# Designing a Minibinder Against a Prevotellaceae Virulence Protein

The target is a virulence protein from Prevotellaceae, and the sequence shown may be only one domain of it.

Target sequence: MPQQPSFNEKGEKTMKRNIITFEPPVLYIPQGEIWMTLAEIAELFNTTATHIRHTIRAIYRSDVLLPCHTTQFVVLENGNYDDVYNLDLLLALAYRIDSSVARQLRKKVAGSLCRKPETSIIFCLDTACVN

Starting design, a minibinder: SGIKEEIFEKAREEGFSEEEIEAGFDKMVKIRAESKTLAEALDRALEVLKKEKLSPRIRKALAFIAKEFAERFSENLTDEELEKYLAELEEYIQ

This is the structural model for those sequences.
Amino acid sequence: MPQQPSFNEKGEKTMKRNIITFEPPVLYIPQGEIWMTLAEIAELFNTTATHIRHTIRAIYRSDVLLPCHTTQFVVLENGNYDDVYNLDLLLALAYRIDSSVARQLRKKVAGSLCRKPETSIIFCLDTACVN
Amino acid sequence: SGIKEEIFEKAREEGFSEEEIEAGFDKMVKIRAESKTLAEALDRALEVLKKEKLSPRIRKALAFIAKEFAERFSENLTDEELEKYLAELEEYIQ
């Protein structure tokens, strides 16, 4: 279910967004659309912004994900401008980064994907029983 | 501090006035917001630099700010695109 974007008085796109946080030993994955800045991602994975930027570029170079589907330019709640990256990109990062948080995120996603849906969606999933 | 504040600080160091920086920044943000990708936004910024009637100082400010966008969000560009955009934008900053 897509959320309708909001616009401020200047006509700039704004949005309420969720971020994944790690407060050891707990990884908090909120419900709703997850969109995180590069700085927030670097903090989450306990690594540098440069490392995250390099890895994002590698992901886009591989054509597995496209910027137009995984990145937005927004006005953040604090009024700053930035690019934000969605959960698809975060998961791709988690498979390329060697950190304890990345491993935890991979395990949580894998666990969620192993549960079978009990609805009519099963009839549409065949070999693609993932979201 | 945010990316806006960082870009403004760099632009002040380059000798742009606050009015020039605000005009260039607002234009670049609008272009970026209307574009699906950074590359599309940079293409549009270059068209604006080539074809719109802007004061010389605002033209330089827009080019400087577009260059800052290319560098700061370079993960959204190929190496070839980044090199191309930096070179083309630098010609307007000189």

Every structure and every outcome below was computed by a model that scores predicted interfaces; nothing was measured.

## Trial 1: S1Q/V29M

The first trial applied S1Q and V29M to the starting design, which was the best design so far. Predicted binding was reduced, so neither edit was kept. V29, on the binder's second helix, had rested against the target's Y81, while S1, in the loop at the start of the chain, only grazed the target's N80. The variant's pose was too uncertain to show what Q1 and M29 do. Valine and methionine are both nonpolar, so the contacts leave the result unexplained.

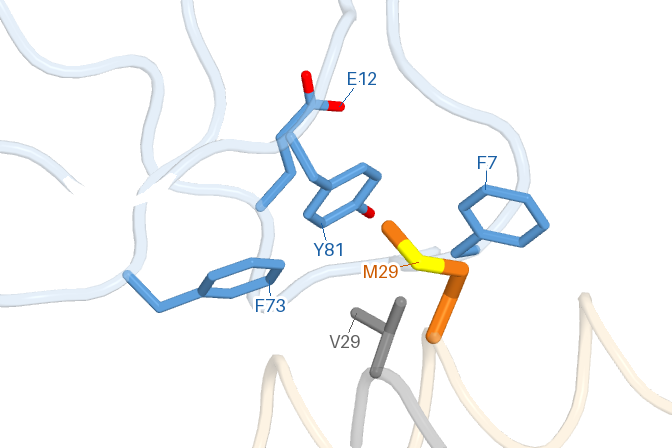
Close-up of V29M near target residues F7, E12, F73 and Y81, with the old side chain in gray, the new one in orange and the target in blue. Throughout, dashed lines are the polar contacts of just the one model drawn; the text goes by what most predictions agree on, which may be fewer bonds.

## Trial 2: R32P/E75D/D79Y

This trial combined R32P, E75D and D79Y. It scored far below the best design so far, which remained the starting design. All three original residues were charged and had partners of opposite charge: R32 on helix 2 with the target's D83, E75 on helix 4 with R53, and D79 on helix 5 with R57 and R61. The model gave no reliable placement for the replacements. One plausible factor is that proline tends to disrupt helices, but the three edits cannot be separated.

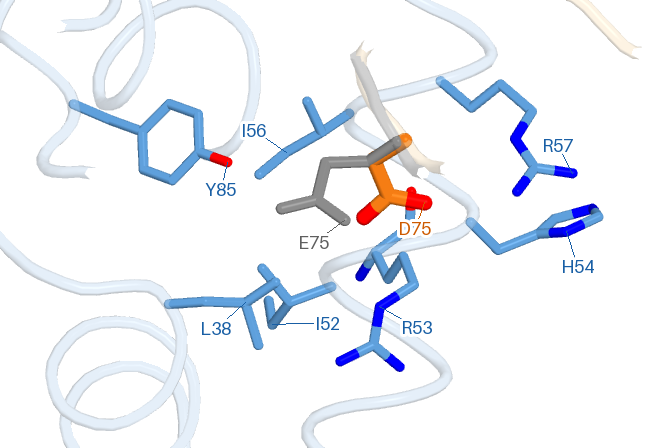
Close-up of E75D, laid onto the earlier design's pose, near target residues L38, R53, I56, R57 and Y85.

## Trial 3: A33M/N76Q

Here A33M, on helix 2, was joined with N76Q, on helix 4. The pair was predicted to bind far better and became the best design so far. A33 had made no steady contact, whereas M33 lay against the target's F73 and V75. Q76 kept the hydrogen bond N76 had made to the target's D83 and added one to Y85. Elsewhere, D26 gained a salt bridge with the target's K10, while D79 lost its salt bridge with R57. Methionine's longer nonpolar side chain probably suits F73 and V75 better than alanine's short one, although N76Q may share the credit.

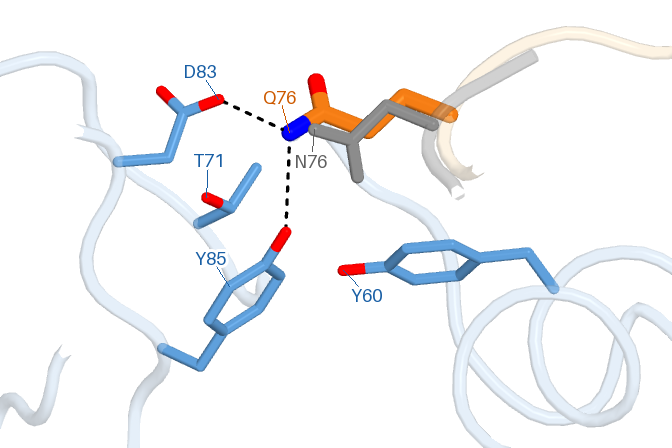
Close-up of N76Q near target residues Y60, T71, D83 and Y85.

## Trial 4: S1D/I3L/D26L

The edits were S1D, I3L and D26L. Together they were far inferior by the score and were dropped. D1, like S1, made no steady contact, and L3 on helix 1 touched the same target residues as I3, F73 and Y81. The visible change was on helix 2: D26 had formed a salt bridge with the target's K10, but L26 made no steady contact, and the neighboring salt bridge from E22 to K10 vanished too. Leucine has no charge to offer a lysine, which may account for much of the loss.

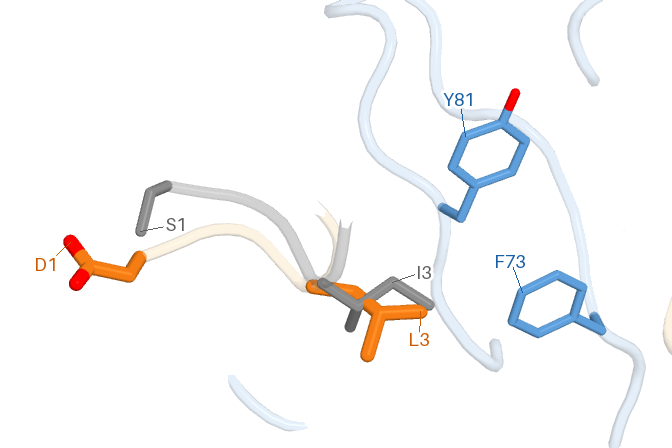
Close-up of I3L and S1D near target residues F73 and Y81.

## Trial 5: F69Y/Q76Y

F69Y and Q76Y placed two tyrosines on helix 4. This double edit underperformed the best design so far in silico by a wide margin, and that design stood. F69 had pressed against the target's F73, ring to side chain, and Q76 had hydrogen-bonded to the target's D83 and Y85. The variant's pose was not dependable enough to read new contacts. Tyrosine's hydroxyl may be a poor addition where one phenylalanine meets another, but Q76Y could equally be responsible.

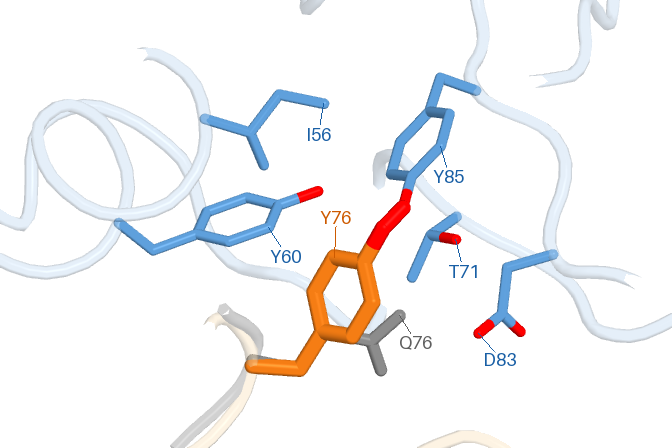
Close-up of Q76Y near target residues I56, Y60, T71, D83 and Y85.

## Trial 6: G2M/R72L/F73L

G2M, in the opening loop, was tried with R72L and F73L on helix 4. The trio was predicted to bind worse, and the best design so far was unchanged. M2 gained a firmer contact with the target's N80. L72 removed a positive charge that had sat near the target's R53, yet this relief was not enough. The binder's F73 had touched both F73 and D83 of the target, and L73 kept only D83. Leucine lacks an aromatic ring, which may explain the lost contact with the target's phenylalanine.

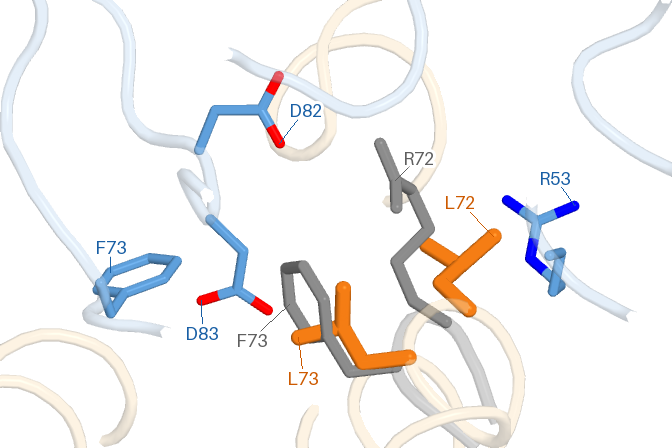
Close-up of F73L and R72L near target residues R53, F73, D82 and D83.

## Trial 7: T37S/S74E

This trial paired T37S, in the loop after helix 2, with S74E, on helix 4. Predicted binding was improved, and both edits were carried forward. S37 kept T37's contact with the target's C68. At position 74, a hydrogen bond to the target's R57 gave way to a salt bridge. V29 also gained contact with the target's F73, and M33 with V74. A negative glutamate is a natural partner for a positive arginine, so S74E is the likelier contributor, though the edits were not tested apart.

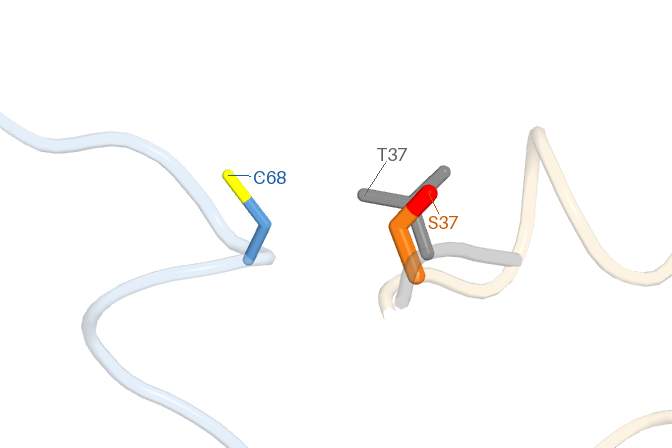
Close-up of T37S near target residue C68.

## Trial 8: E75R/L77E

E75R, on helix 4, was tested with L77E, in the loop that follows. The variant scored far below the best design so far and was set aside. E75 had lain against the target's R53, I56 and R57, with a salt bridge to R53 and a hydrogen bond to Y85. R75 lost all of these and touched Y60 instead. Position 77 made no steady contact before or after. R32 also lost its salt bridge with the target's D83. A positive side chain is probably repelled by the target's arginines here.

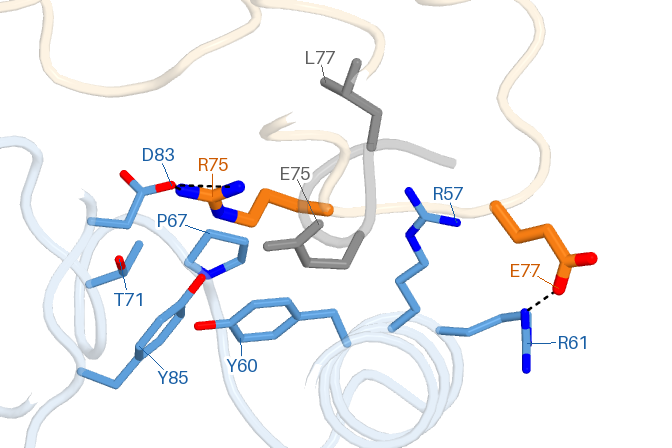
Close-up of E75R and L77E near target residues R57, Y60, R61, P67, D83 and Y85.

## Trial 9: M33L/E75D

M33L, on helix 2, came with E75D, on helix 4. Predicted binding was reduced, and the earlier residues stayed. M33 had touched E12, F73, V74 and Y81 of the target; L33 reached only E12 and F73. D75 still lay against R53, I56 and R57 and kept its hydrogen bond to Y85, but the salt bridge with R53 was gone. Both new side chains are shorter than the old, which may explain the thinner contacts, though not which edit cost more.

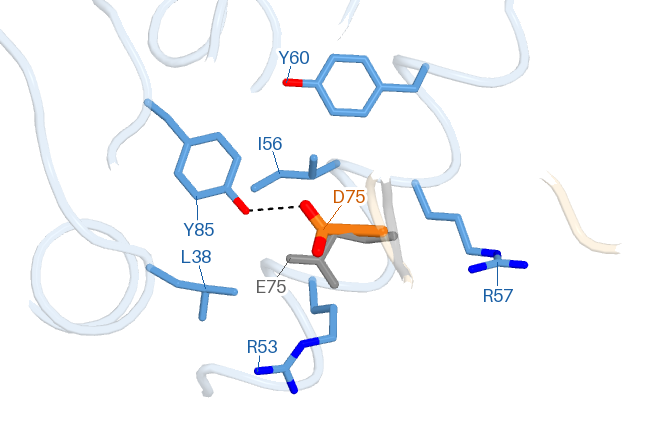
Close-up of E75D near target residues L38, R53, I56, R57, Y60 and Y85.

## Trial 10: D26W/R32I/E75I

D26W, R32I and E75I replaced three charged residues with uncharged ones. The combination was far inferior by the score and went no further. D26 had a salt bridge with the target's K10, although it also sat near the like-charged E12. R32 was bridged to D83 and rested on F73, and E75 was bridged to R53. No trustworthy pose emerged for the variant. As with leucine at position 26, tryptophan cannot pair its charge with K10, which is one likely cause among three edits.

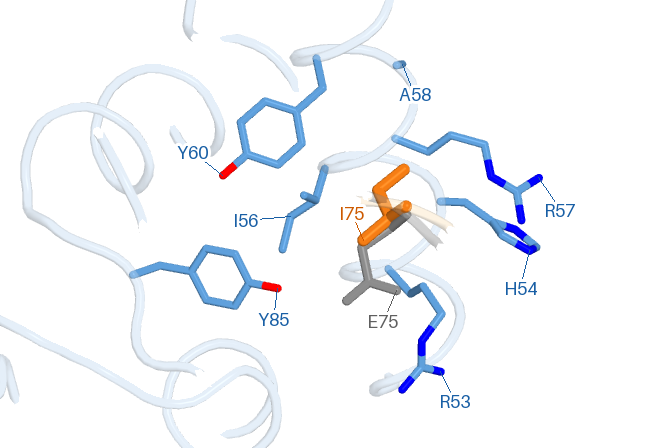
Close-up of E75I, laid onto the earlier design's pose, near target residues R53, I56, R57, Y60 and Y85.

## Trial 11: R32I/F73L

R32I, on helix 2, was combined with F73L, on helix 4. It was predicted to bind far worse, leaving the best design so far in place. R32 had lain on the target's F73 and formed a salt bridge with D83, and the binder's F73 touched the same two target residues. The new contacts could not be read with any confidence. Isoleucine has no positive charge to set beside the acidic D83, a probable handicap, but F73L may have added to the damage.

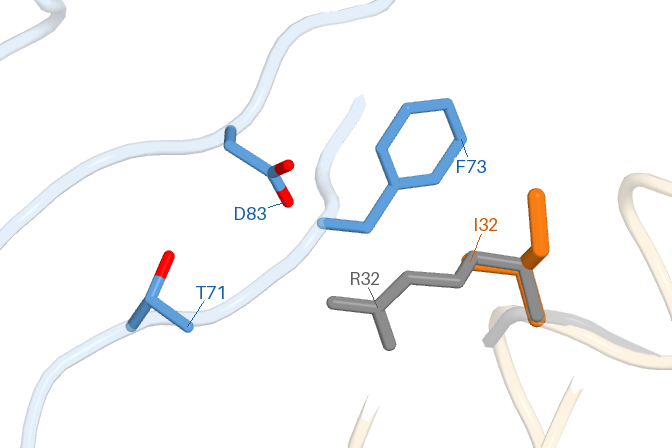
Close-up of R32I, laid onto the earlier design's pose, near target residues T71, F73 and D83.

## Trial 12: K4Q/E75D

K4Q, on helix 1, was joined with E75D, on helix 4. The pair fell far below the best design so far and was not adopted. K4 had rested on the target's Y81 with its charge near the like-charged K10; Q4 removed that clash but only brushed Y81. D75 lost the salt bridge with R53 and the contact with R57. Further away, E22 lost its salt bridge with K10, and M33 lost V74 and Y81. Aspartate's shorter side chain may explain the losses at 75, while K4Q's share is unknown.

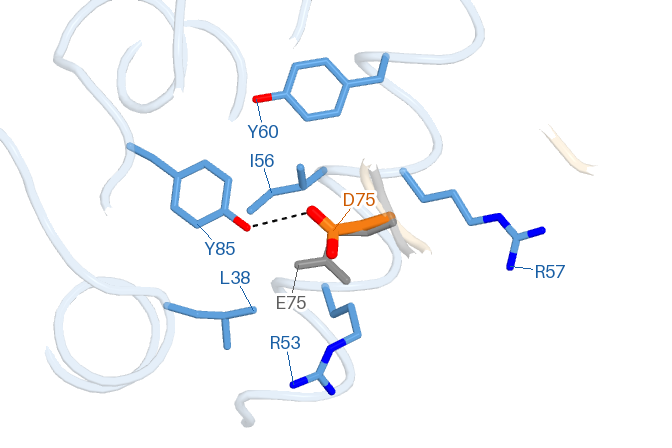
Close-up of E75D beside target residues L38, R53, I56, R57, Y60 and Y85.

## Trial 13: S37T/E75D

S37T, in the loop after helix 2, was tested with E75D. Predicted binding was again reduced, and S37 and E75 were retained. T37 made the same contact with the target's C68 as S37. D75 kept its neighbors R53, I56 and R57 and the hydrogen bond to Y85, but not the salt bridge with R53. R72 gained a salt bridge with the target's D82, which did not make up the difference. The shorter acid is the likelier weakness, since the contact at 37 was unchanged.

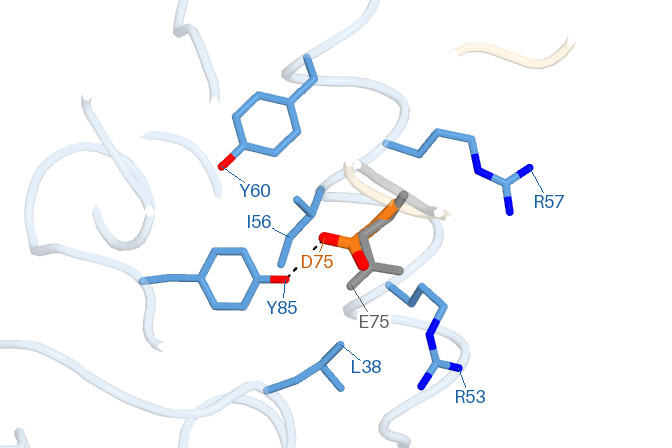
Close-up of E75D, as tried with S37T, near target residues L38, R53, I56, R57, Y60 and Y85.

## Trial 14: R32Q/E75K

The edits were R32Q, on helix 2, and E75K, on helix 4. Their joint effect was a large predicted loss, so they were discarded. Q32 replaced an arginine bridged to the target's D83, and K75 replaced a glutamate bridged to R53. The model could not settle on a pose. Lysine, like arginine before it, puts a positive charge beside the target's R53 and R57, which probably repel it.

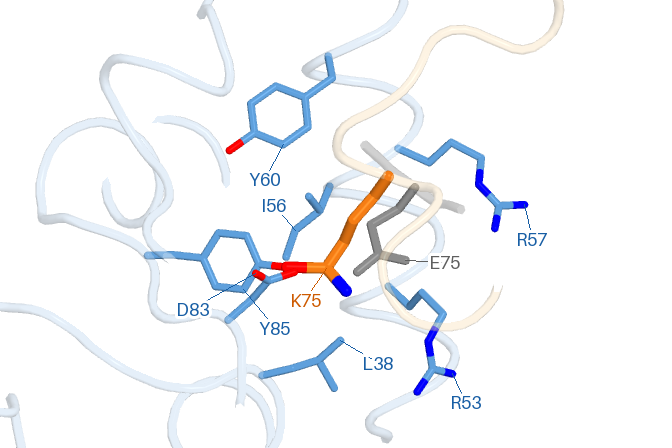
Close-up of E75K near target residues L38, R53, I56, R57, Y60, D83 and Y85.

## Trial 15: R32M/R72A/D79N

R32M, R72A and D79N were introduced together. The variant strongly underperformed in silico, and the best design so far held. R32 had its salt bridge with the target's D83, D79 had one with R61, and R72 sat near the like-charged R53. None of the new side chains could be placed with assurance. Methionine is long but uncharged, so one possible reason is that length alone does not replace arginine near D83.

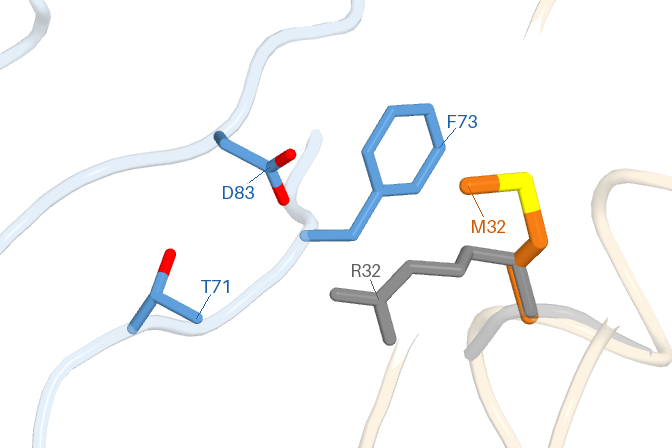
Close-up of R32M, laid onto the earlier design's pose, near target residues T71, F73 and D83.

## Trial 16: F69Y/D79N

F69Y, on helix 4, was paired with D79N, on helix 5. It scored far below the best design so far and was rejected. Y69 still lay against the target's F73. N79 kept only a hydrogen bond to R61 where D79 had made a salt bridge. M33 lost contact with the target's V74, and the binder's F73 with the target's F73. Neutral asparagine cannot match aspartate's charge pairing with arginine, which may be part of the cause.

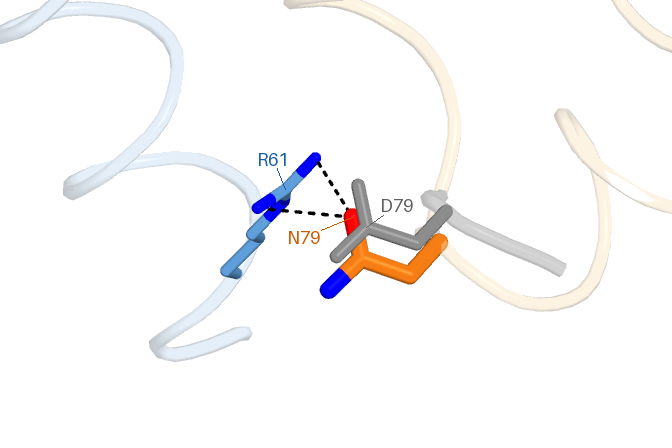
Close-up of D79N near target residue R61.

## Trial 17: E22D/Q76Y

E22D, on helix 2, was tried with Q76Y, on helix 4. The result was a much worse prediction, and neither edit was carried forward. E22 had a salt bridge with the target's K10, and Q76 had hydrogen bonds to D83 and Y85. The variant's interface was too poorly defined to compare. Aspartate keeps the negative charge, so tyrosine's greater bulk at 76 is a reasonable suspect, but not an isolated one.

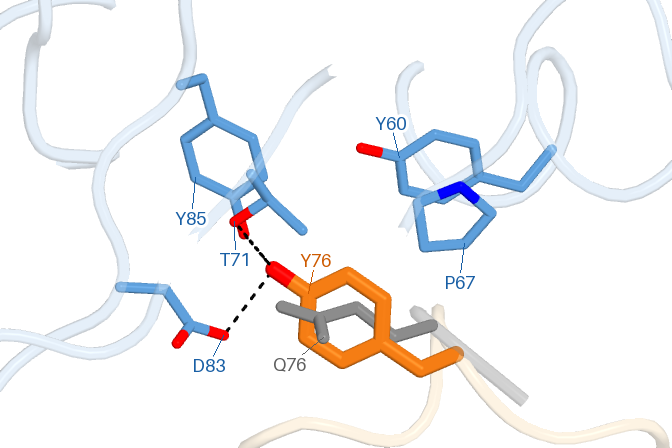
Close-up of Q76Y near target residues Y60, P67, T71, D83 and Y85.

## Trial 18: E75M/Q76L/E88L

E75M and Q76L, on helix 4, were combined with E88L, on helix 5. The triple edit outperformed the best design so far in silico and took its place. M75 gave up E75's salt bridge and hydrogen bond but still lay against the target's R53, I56 and R57. L76 exchanged Q76's hydrogen bonds for contact with Y60 and P67. Position 88 touched nothing steadily in either design. S1 gained backbone hydrogen bonds to the target's N78 and N80, while R32 lost its salt bridge with D83. Nonpolar leucine probably suits Y60 and P67, though the three edits share the credit.

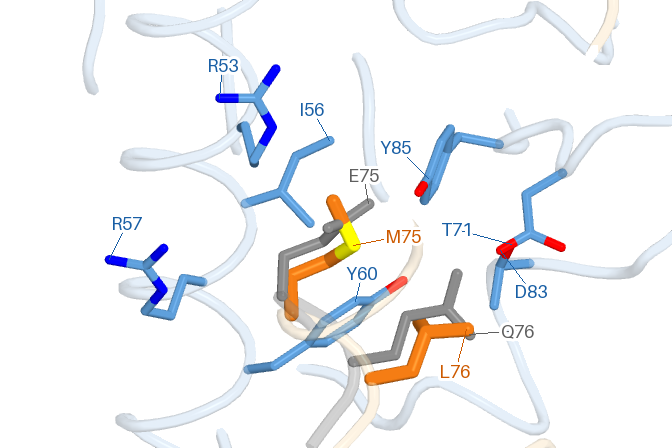
Close-up of E75M and Q76L near target residues R53, I56, R57, Y60, D83 and Y85.

## Trial 19: I3L/R32E

I3L, on helix 1, was tested with R32E, on helix 2. Predicted binding was greatly reduced, and the design from trial 18 remained the best. I3 had touched the target's F73, Y81 and D82, with backbone hydrogen bonds to N80 and Y81; R32 had rested on F73. No firm pose was available for the variant. Glutamate puts a negative charge in the neighborhood of the target's acidic D83, a likely penalty, but I3L cannot be cleared.

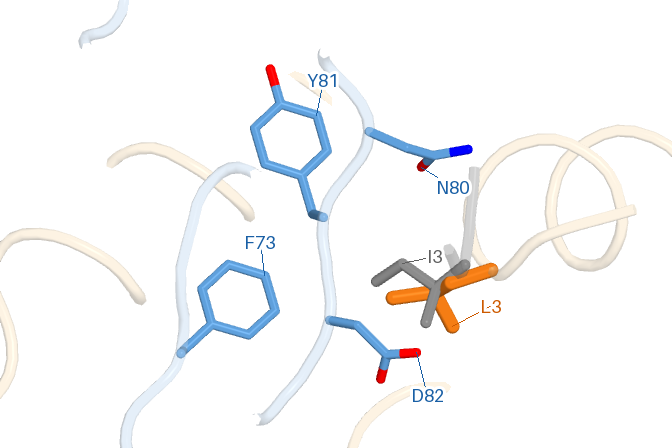
Close-up of I3L, laid onto the earlier design's pose, near target residues F73, N80, Y81 and D82.

## The Final Design

The overall best was the design from trial 18, predicted to bind far better than the starting design. It carries A33M, T37S, S74E, E75M, N76L and E88L.

Final design: SGIKEEIFEKAREEGFSEEEIEAGFDKMVKIRMESKSLAEALDRALEVLKKEKLSPRIRKALAFIAKEFAERFEMLLTDEELEKYLALLEEYIQ

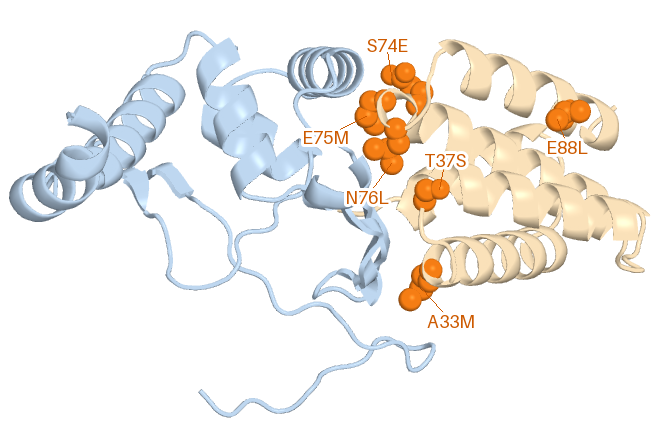
The whole final complex, with the target in pale blue, the binder in pale orange and the side chains that differ from the start as orange spheres.

## What This Target Wants From a Binder

The predictions favor a nonpolar surface set against the target's F73, V75 and Y81, ringed by charges that match the target's own.

On the nonpolar side, I3, F25, V29, M33, F69 and F73 of the binder carry the contact. Position 33 appears to want a long, nonpolar side chain: methionine came in with a large gain, and leucine made fewer contacts in a worse variant. Phenylalanine is the safer choice at 69 and 73, since every variant with F69Y or F73L scored lower, always alongside other edits. Leucine at 3 and methionine at 29 also appeared only in losing combinations, for reasons the contacts do not reveal.

On the charged side, the predictions favor acids at 22 and 26 facing K10, at 74 facing R57, and at 79 facing R61. Removing the charge at 26 or 79 never helped. Arginine at 32 is best kept: proline, isoleucine, glutamine, methionine and glutamate all came with large losses. Its salt bridge to D83 does not seem essential, however, because the final design lacks it.

Position 75 calls for length without positive charge. Glutamate served well and methionine was part of a better design, while aspartate, isoleucine, lysine and arginine appeared only in worse ones. Next to it, position 76 accepted glutamine and then leucine, which meets Y60 and P67, but tyrosine failed in both combinations that included it.

The things to avoid, then, are positive charge beside R53 and R57, lost charge opposite K10 or R61, and shortened side chains at 33 and 75. Because the edits were always made in groups, these remain patterns in predictions, each worth testing alone.